# Nanobody variants against a Thermoprotei sliding clamp

Target, a DNA polymerase sliding clamp sequence from Thermoprotei: MTVKCEAYLVEEALQSIKNALLKYLQASCKRVLAMVRLTGQRRVRIDFYGLYNYYEGTESFPRFIDAYSYAVQCTSLDTVSQVLGGVVSEGGESGYQLVLSIERFEDVCREVSIQSEEQS

Starting nanobody (VHH, 122 residues): QVQLQESGGGLVQPGGSLTLSCAASGYTSGIVLRGWFRQAPGKENEGVAAIYIRSGATTYADSVKGRFTISRDNAKDTVYLRMNSLKPEDTAIYYCASGVPYGNDPAILAYWGQGTQVTVSS

In silico complex, binder last:
């Protein structure tokens, strides 16, 4: 039994989960960076439960996990991890988490801050 | 789920002292790191102090070394930040934070509280 994969649905799924991550980062980046810089931690972990709170459902994908599962099935875990900018792995309270190096996390946080400042 | 509750903030004169508390509740057995960061108006968030629960090792921002002390009470799942010789530049909202393990990494920050205001002025 195979899931019918359509390009427009794959694009919708990937964009919707990426949007949830961007909203999470807008809310959390500065706080996470402050402590990571103090402690010298090398990586940042984001539990998918944190992303669910920022997910805006679509008609095709009412829940974050619906979009995520479709995207992984129709592409690959590696492709979805690349879109999110980290490594998706099992773990955490939700069963899934995104892990980024601190360097990558800093880059993404800088980009989000620049975009927010450019809005008038 | 872990909830963090800060307390002990207030108004104090320069040179004064305050002690902040942060109680953790919920599923706390996984926490391996506790700490504090602060946000002053118009400034970036700054890490202030952290303590590793098992080893007791501490780290401090240069701006607070010698003036601030982080400590913990394991029985109460509470950490404290004793702040001495307070300066106007210490005025900020202070937040506590907690970190949990991920794989072989010692700690990754996962939880923080709502904050408590500290104001240092005459």
């Amino acid at each position: 039994m195979t899931v019918k994969c359509e390009a427009y649905l794959v694009e919708e799924a990937l964009q919707s989960i990426k949007n949830a991550l961007l909203k999470y980062l807008q809310a959390s980046c500065k706080r996470v960076l402050a402590m990571v810089r103090l402690t010298g931690q090398r990586r940042v972990r984001i539990d998918f439960y944190g992303l669910y709170n920022y997910y805006e459902g679509t008609e095709s994908f009412p829940r974050f996990i619906d979009a995520y599962s479709y995207a992984v099935q129709c592409t690959s875990l590696d492709t979805v991890s690349q879109v999110l900018g980290g490594v998706v792995s099992e773990g955490g309270e939700s069963g899934y988490q995104l892990v980024l190096s601190i360097e990558r996390f800093e880059d993404v946080c800088r980009e989000v801050s620049i975009q927010s400042e450019e809005q008038s | 789920q872990v909830q963090l509750q800060e307390s002990g903030g207030g108004l104090v004169q320069p040179g004064g002292s305050l002690t902040l508390s942060c109680a953790a509740s919920g599923y706390t057995s996984g926490i391996v790191l506790r700490g504090w960061f602060r946000q002053a108006p118009g400034k970036e968030n700054e890490g202030v102090a952290a303590i590793y629960i098992r080893s007791g090792a501490t780290t401090y921002a240069d701006s607070v070394k010698g003036r601030f002390t982080i400590s913990r009470d394991n029985a109460k799942d509470t950490v404290y930040l004793r702040m001495n010789s307070l300066k106007p530049e210490d005025t900020a909202i202070y937040y506590c934070a907690s970190g949990v393990p991920y794989g072989n990494d010692p700690a990754i920050l996962a939880y923080w509280g709502q904050g408590t205001q500290v104001t240092v002025s005459s």

The site spans a helix and a neighboring sheet. In the starting design, binder framework residues Phe37, Asn45, Tyr95 and Trp112 gather around target Arg31 on the helix. CDR3 reaches from target Met35 across to the strand bearing target Arg43 and Arg45.

All structures and binding effects here are computational predictions, with no experimental measurements behind them. Residues are numbered sequentially along each chain, not by an antibody scheme. Every substitution is in the binder, and each mutant is compared with the working design, the best one up to that point.

## Gly35Gln and Ala107Ser

Gly35 in CDR1 only grazes target Met35, while Ala107 in CDR3 makes a backbone hydrogen bond to target Gln41. The paired substitutions are predicted to spare affinity, and the working design stays as it is. Gln35 packs against target Met35 and hydrogen-bonds to its backbone, and Ser107 rests on target Arg45. Other contacts come and go, so gains and losses may cancel.

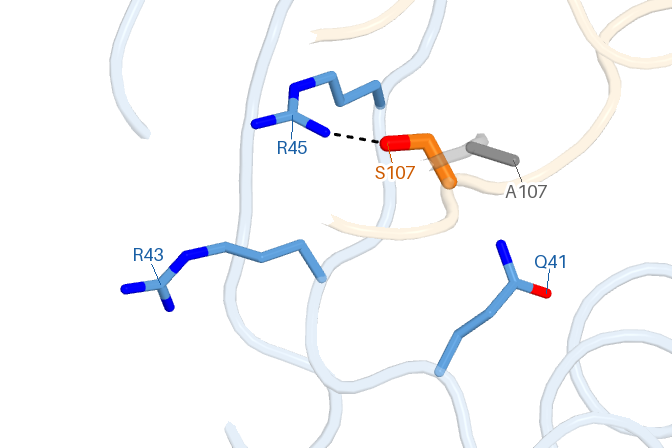
Ala107Ser near target Gln41, Arg43 and Arg45, with the old binder laid onto the new pose, the old side chain gray, the new one orange and target residues blue. Here and below, any dashes link polar atoms that lie close in one sampled model; the text counts only contacts that most of the models share.

## Tyr102Arg

Tyr102 in CDR3 lies against target Arg45, Gln97 and Val99 and hydrogen-bonds to target Ser89. The Tyr102Arg variant is expected to keep roughly the same affinity and is not adopted. Arg102 merely brushes target Gly91, Gly92 and Gln97, which suggests that the tyrosine's contacts contribute less than they appear to.

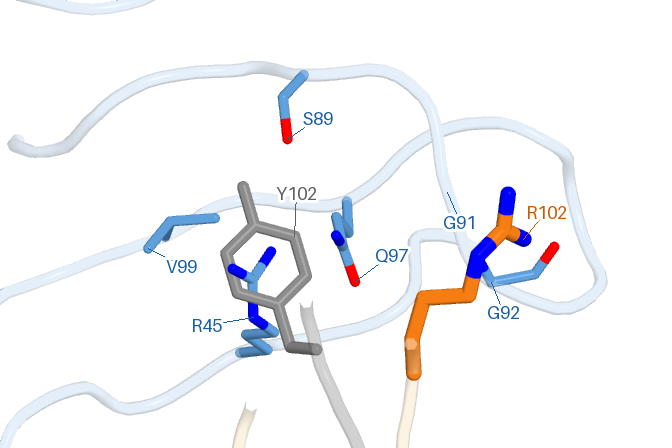
Tyr102Arg with target Arg45, Ser89, Gly91, Gly92, Gln97 and Val99.

## Ala50Leu

Ala50 in CDR2 sits just within reach of target Met35, Leu38 and Thr39. The modelled interaction suffers with Ala50Leu, so alanine stays. The mutant has no reliable pose from which to read contacts. Leucine would seem to suit this largely hydrophobic patch, but there may be too little room for it.

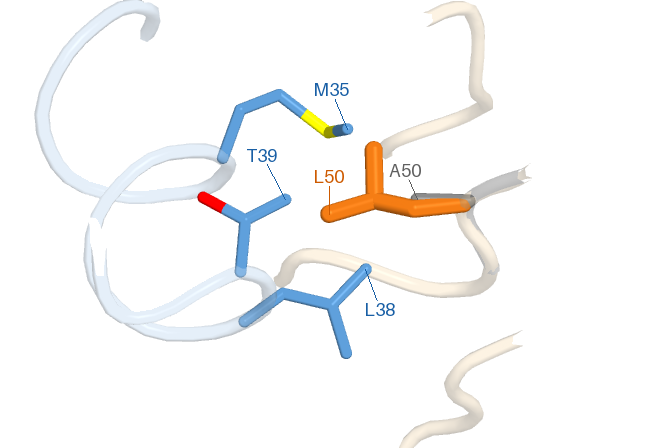
Ala50Leu laid onto the earlier pose, beside target Met35, Leu38 and Thr39.

## Tyr102Leu

This substitution replaces the ring that meets target Arg45, Gln97 and Val99 with a branched aliphatic group. When it is applied, predicted binding persists about unchanged, and tyrosine is retained. Leu102 packs against target Arg45 and hydrogen-bonds to it through the binder backbone, possibly making up for the lost contacts.

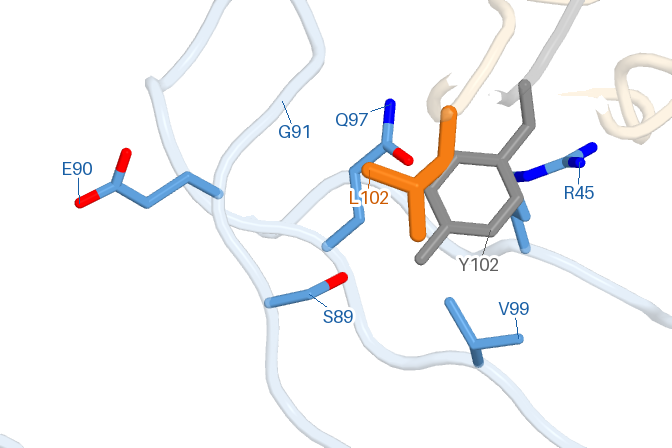
Tyr102Leu among target residues including Arg45, Ser89, Gln97 and Val99.

## Thr59Gln and Tyr111Phe

Thr59 in CDR2 leans on target Leu38, and Tyr111 in CDR3 hydrogen-bonds to target Glu93. The mutant's affinity is estimated to be close to that of the working design, and neither change is kept. Gln59 packs against target Thr39 instead, while Phe111, lacking the hydroxyl, hardly engages target Glu93. That hydrogen bond seems dispensable, at least in this pairing.

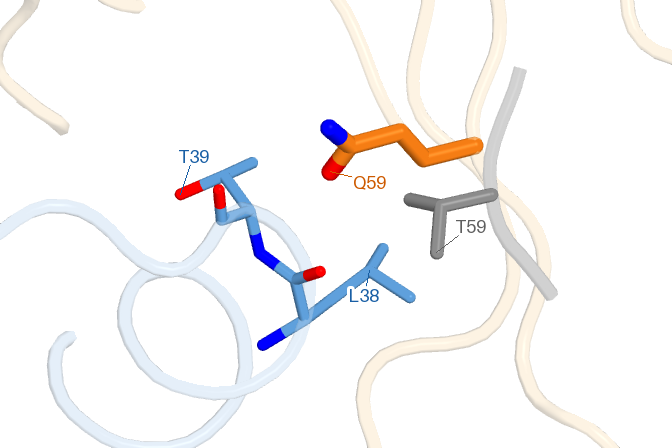
Thr59Gln with target Leu38 and Thr39.

## Ala50Phe

An aromatic ring is added where Ala50 lightly touches target Met35, Leu38 and Thr39. The substitution is predicted to compromise affinity severely and is set aside. No trustworthy pose emerges, but a rigid ring could plausibly hold the binder away from the target helix.

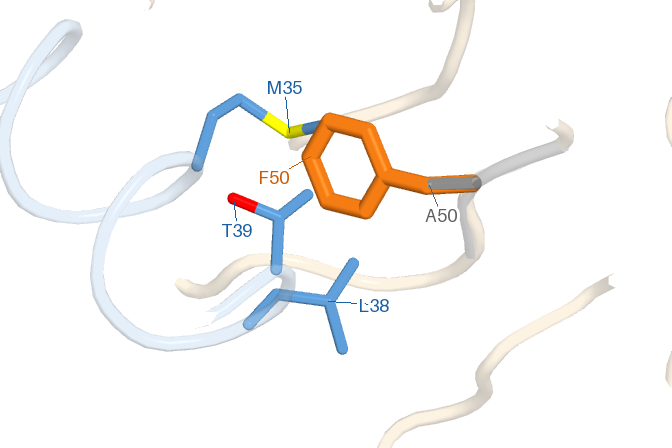
Ala50Phe laid onto the earlier pose, beside target Met35, Leu38 and Thr39.

## Tyr102Ile

Isoleucine replaces the tyrosine that spans target Arg45, Ser89, Gln97 and Val99. The variant keeps about the same computed affinity, leaving the working design unchanged. Ile102 makes no lasting contact with the target, which implies that the interface depends little on this side chain.

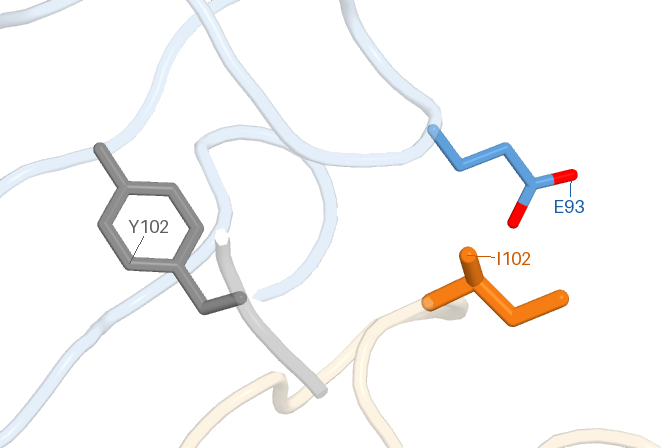
Tyr102Ile with target Glu93, the old binder laid onto the new pose.

## Ala97Lys

Ala97, at the base of CDR3, makes marginal contact with target Met35. The predicted interaction suffers greatly with Ala97Lys, and the mutant is dropped. Its pose is uncertain. A long, charged side chain is probably hard to fit and to solvate beside the target's methionine.

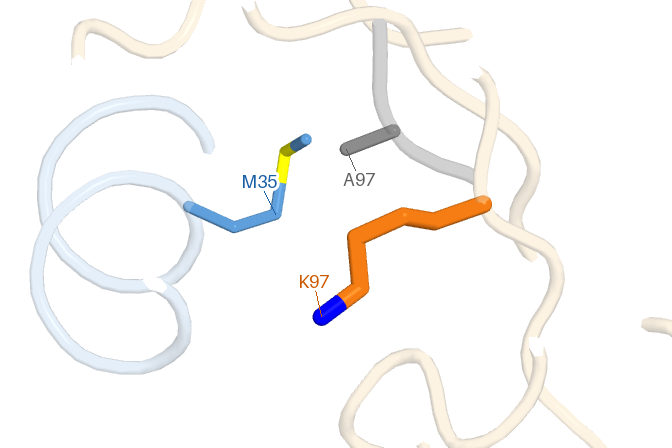
Ala97Lys with target Met35.

## Ala50His and Tyr111Arg

Ala50 borders target Met35, Leu38 and Thr39, and Tyr111 hydrogen-bonds to target Glu93. When both substitutions are applied, binding is expected to weaken sharply, so neither is kept. Without a dependable pose, there is no evidence that Arg111 pairs with target Glu93. Crowding by His50 would fit the earlier mutants, but the two effects cannot be separated.

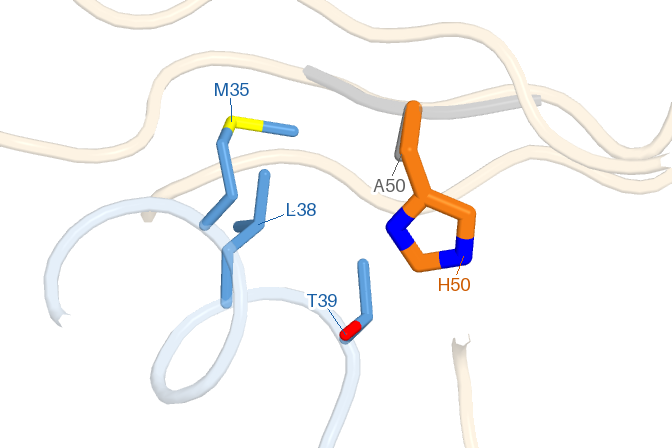
Ala50His laid onto the earlier pose, beside target Met35, Leu38 and Thr39.

## Val100Ile

Val100 in CDR3 skims target Arg45. The Val100Ile variant's estimated affinity is similar to the working design's, and valine remains. Ile100 just reaches target Asp47, while binder Ala107 trades its hydrogen bond to target Gln41 for packing against target Arg45. The extra carbon apparently finds little to bury itself against.

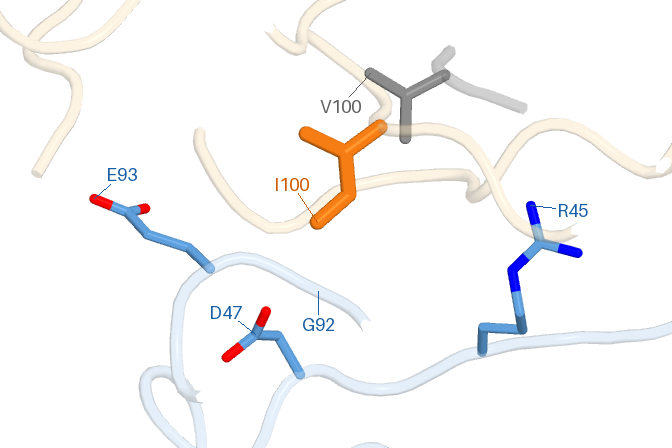
Val100Ile with target Arg45, Asp47, Gly92 and Glu93.

## Ala50Gly and Tyr52Met

Both CDR2 residues touch the target lightly, Ala50 at Met35, Leu38 and Thr39, and Tyr52 at Thr39. Together the substitutions compromise predicted affinity and are not carried forward. The mutant cannot be placed with confidence. Glycine cannot crowd the target, so lost packing or a looser backbone may be involved, or Tyr52Met may be responsible.

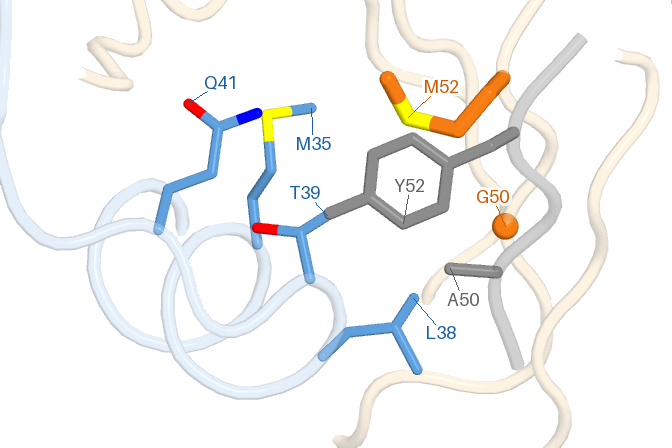
Ala50Gly and Tyr52Met with target Met35, Leu38, Thr39 and Gln41.

## Ala50Met

A long, flexible side chain replaces the methyl group facing target Met35, Leu38 and Thr39. The variant is computed to lose much of its affinity, and alanine stays. There is no reliable pose, but the result suggests that flexibility cannot compensate for added bulk here.

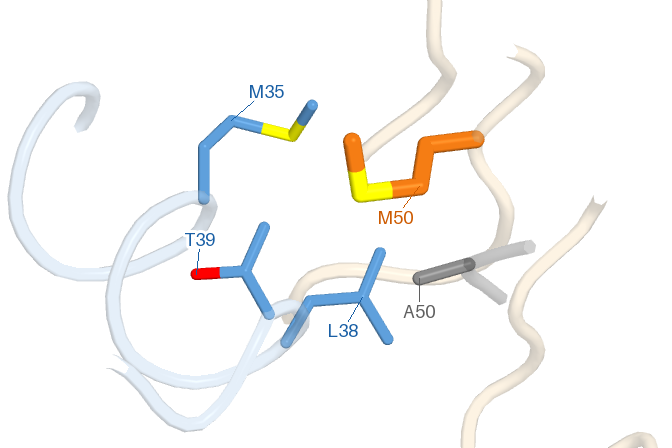
Ala50Met with target Met35, Leu38 and Thr39.

## Ile108Leu and Leu109His

In CDR3, Ile108 lies against target Val44 and Arg45, and Leu109 against target Met35. The modelled interaction benefits from the pair, and this mutant becomes the working design.

Leu108 now covers target Met35, while His109 meets target Asp47. Binder Tyr102 loses contact with target Val99, and Ala107 loses its hydrogen bond to target Gln41. The arrangement may help by keeping a hydrophobic group on the methionine while giving the aspartate a polar neighbor, although neither substitution can be credited alone.

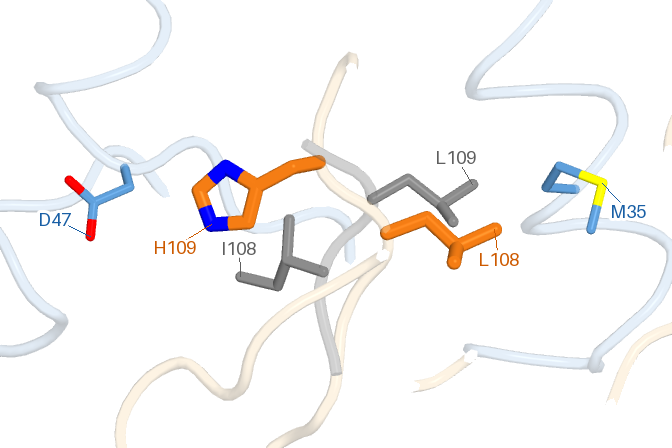
Ile108Leu and Leu109His with target Met35 and Asp47, the old binder laid onto the new pose.

## Asp105Ala and Ala107Asp

In the new working design, CDR3 residue Asp105 forms salt bridges with target Arg43 and Arg45, and Ala107 rests on the latter. With both substitutions applied, predicted binding weakens, and they are set aside. The pose shifts, Ala105 has no stable partner, and Asp107 lies against target Tyr24. The relocated negative charge seems unable to replace the salt bridges, though either change could cause the loss.

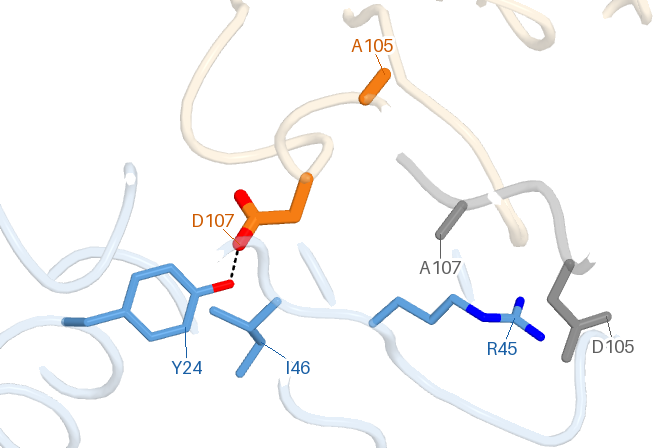
Asp105Ala and Ala107Asp with target Tyr24, Arg45 and Ile46, the old binder laid onto the new pose.

## Pro101Gly

Pro101 in CDR3 has no persistent contact with the target. The Pro101Gly variant's affinity is estimated to be higher than that of the working design, so Gly101 joins Leu108 and His109. Glycine makes no steady contact either, so contacts do not explain the gain. Removing proline's backbone constraint may let the loop settle more comfortably.

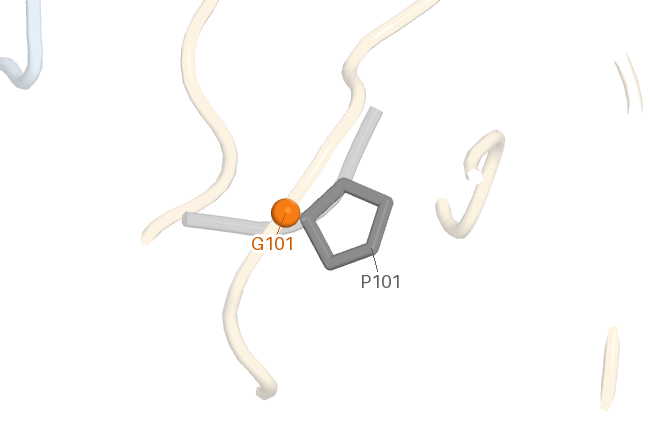
Pro101Gly, with no target residue close enough to be drawn.

## Val100Arg

Val100 now makes glancing contact with target Glu93. The Val100Arg substitution is predicted to leave affinity about the same and is not adopted. Arg100 forms a salt bridge with target Glu93, but binder Asp105 loses its bridge and packing with target Arg45. One charge pair may simply offset the other.

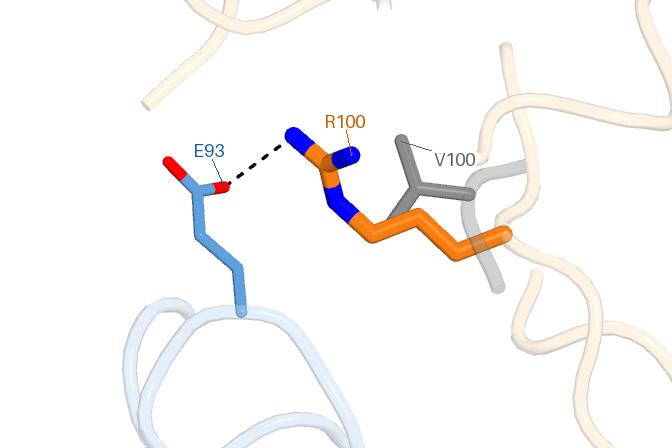
Val100Arg with target Glu93.

## Ala110Tyr

Ala110 in CDR3 scarcely reaches target Tyr24. The Ala110Tyr variant gains greatly in predicted affinity and becomes the working design. Tyr110 packs against target Met35 and hydrogen-bonds to target Gln41. Tyrosine probably suits this spot because it offers a ring to the methionine and a polar group to the glutamine.

The surrounding loop also adjusts, which may contribute. Binder Val100 gains a backbone hydrogen bond to target Arg45, and Ala107 gains packing against target Arg43 and Val44. Binder Tyr102 and Asp105 give up contacts with target Arg45.

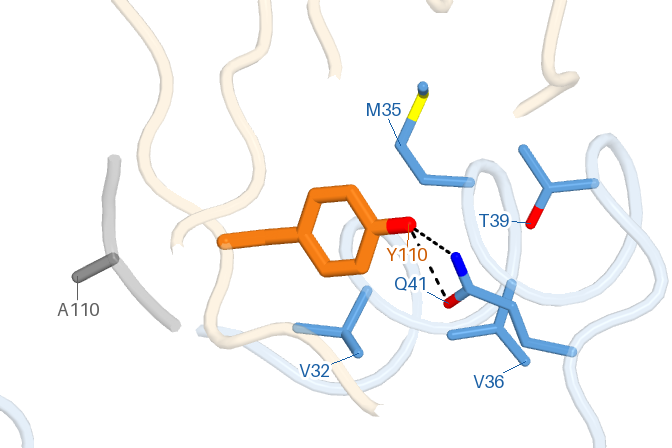
Ala110Tyr with target Val32, Met35, Val36, Thr39 and Gln41, the old binder laid onto the new pose.

## The design with Pro101Gly, Ile108Leu, Leu109His and Ala110Tyr

The best design overall has this sequence: QVQLQESGGGLVQPGGSLTLSCAASGYTSGIVLRGWFRQAPGKENEGVAAIYIRSGATTYADSVKGRFTISRDNAKDTVYLRMNSLKPEDTAIYYCASGVGYGNDPALHYYWGQGTQVTVSS

Its predicted binding is far better than that of the start, and its interface is modelled with confidence. Leu108 now lies against target Gln41 and shares a backbone-to-backbone hydrogen bond with target Arg45. His109 contacts target Tyr24, Arg45, Ile46 and Asp47, and hydrogen-bonds to that aspartate's backbone.

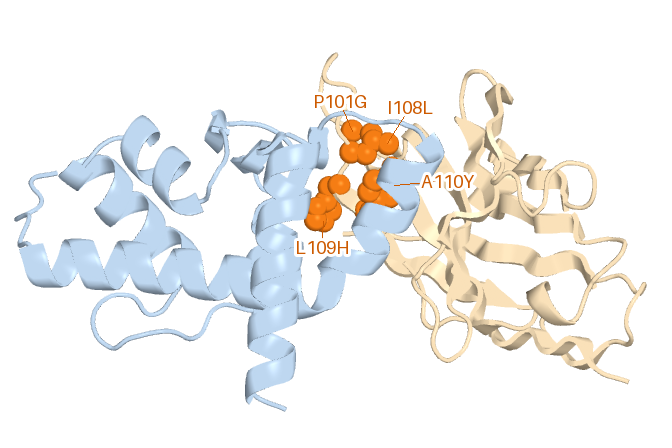
The whole complex, with the target pale blue, the binder pale orange and side chains that differ from the start as orange spheres.

## What this target wants from a binder

The predictions favor a binder that covers the helix with aromatic side chains and runs CDR3 along the adjacent strand. Binder Phe37, Tyr95 and Trp112 surround target Arg31, although none was varied. The strongest single gain comes from tyrosine at binder position 110, linking target Met35 and Gln41. Leucine at 108 and histidine at 109 are favored as a pair, as is glycine at 101. An acidic residue at 105, facing target Arg43, appears worth keeping together with alanine at 107.

Binder positions 100 and 102 tolerate every replacement tried, with no clear predicted benefit even from a new salt bridge. The main thing to avoid is bulk at binder positions 50 and 97, or charge at 97. Their light contact with target Met35 looks like room to fill, yet the predictions favor alanine over every alternative tried.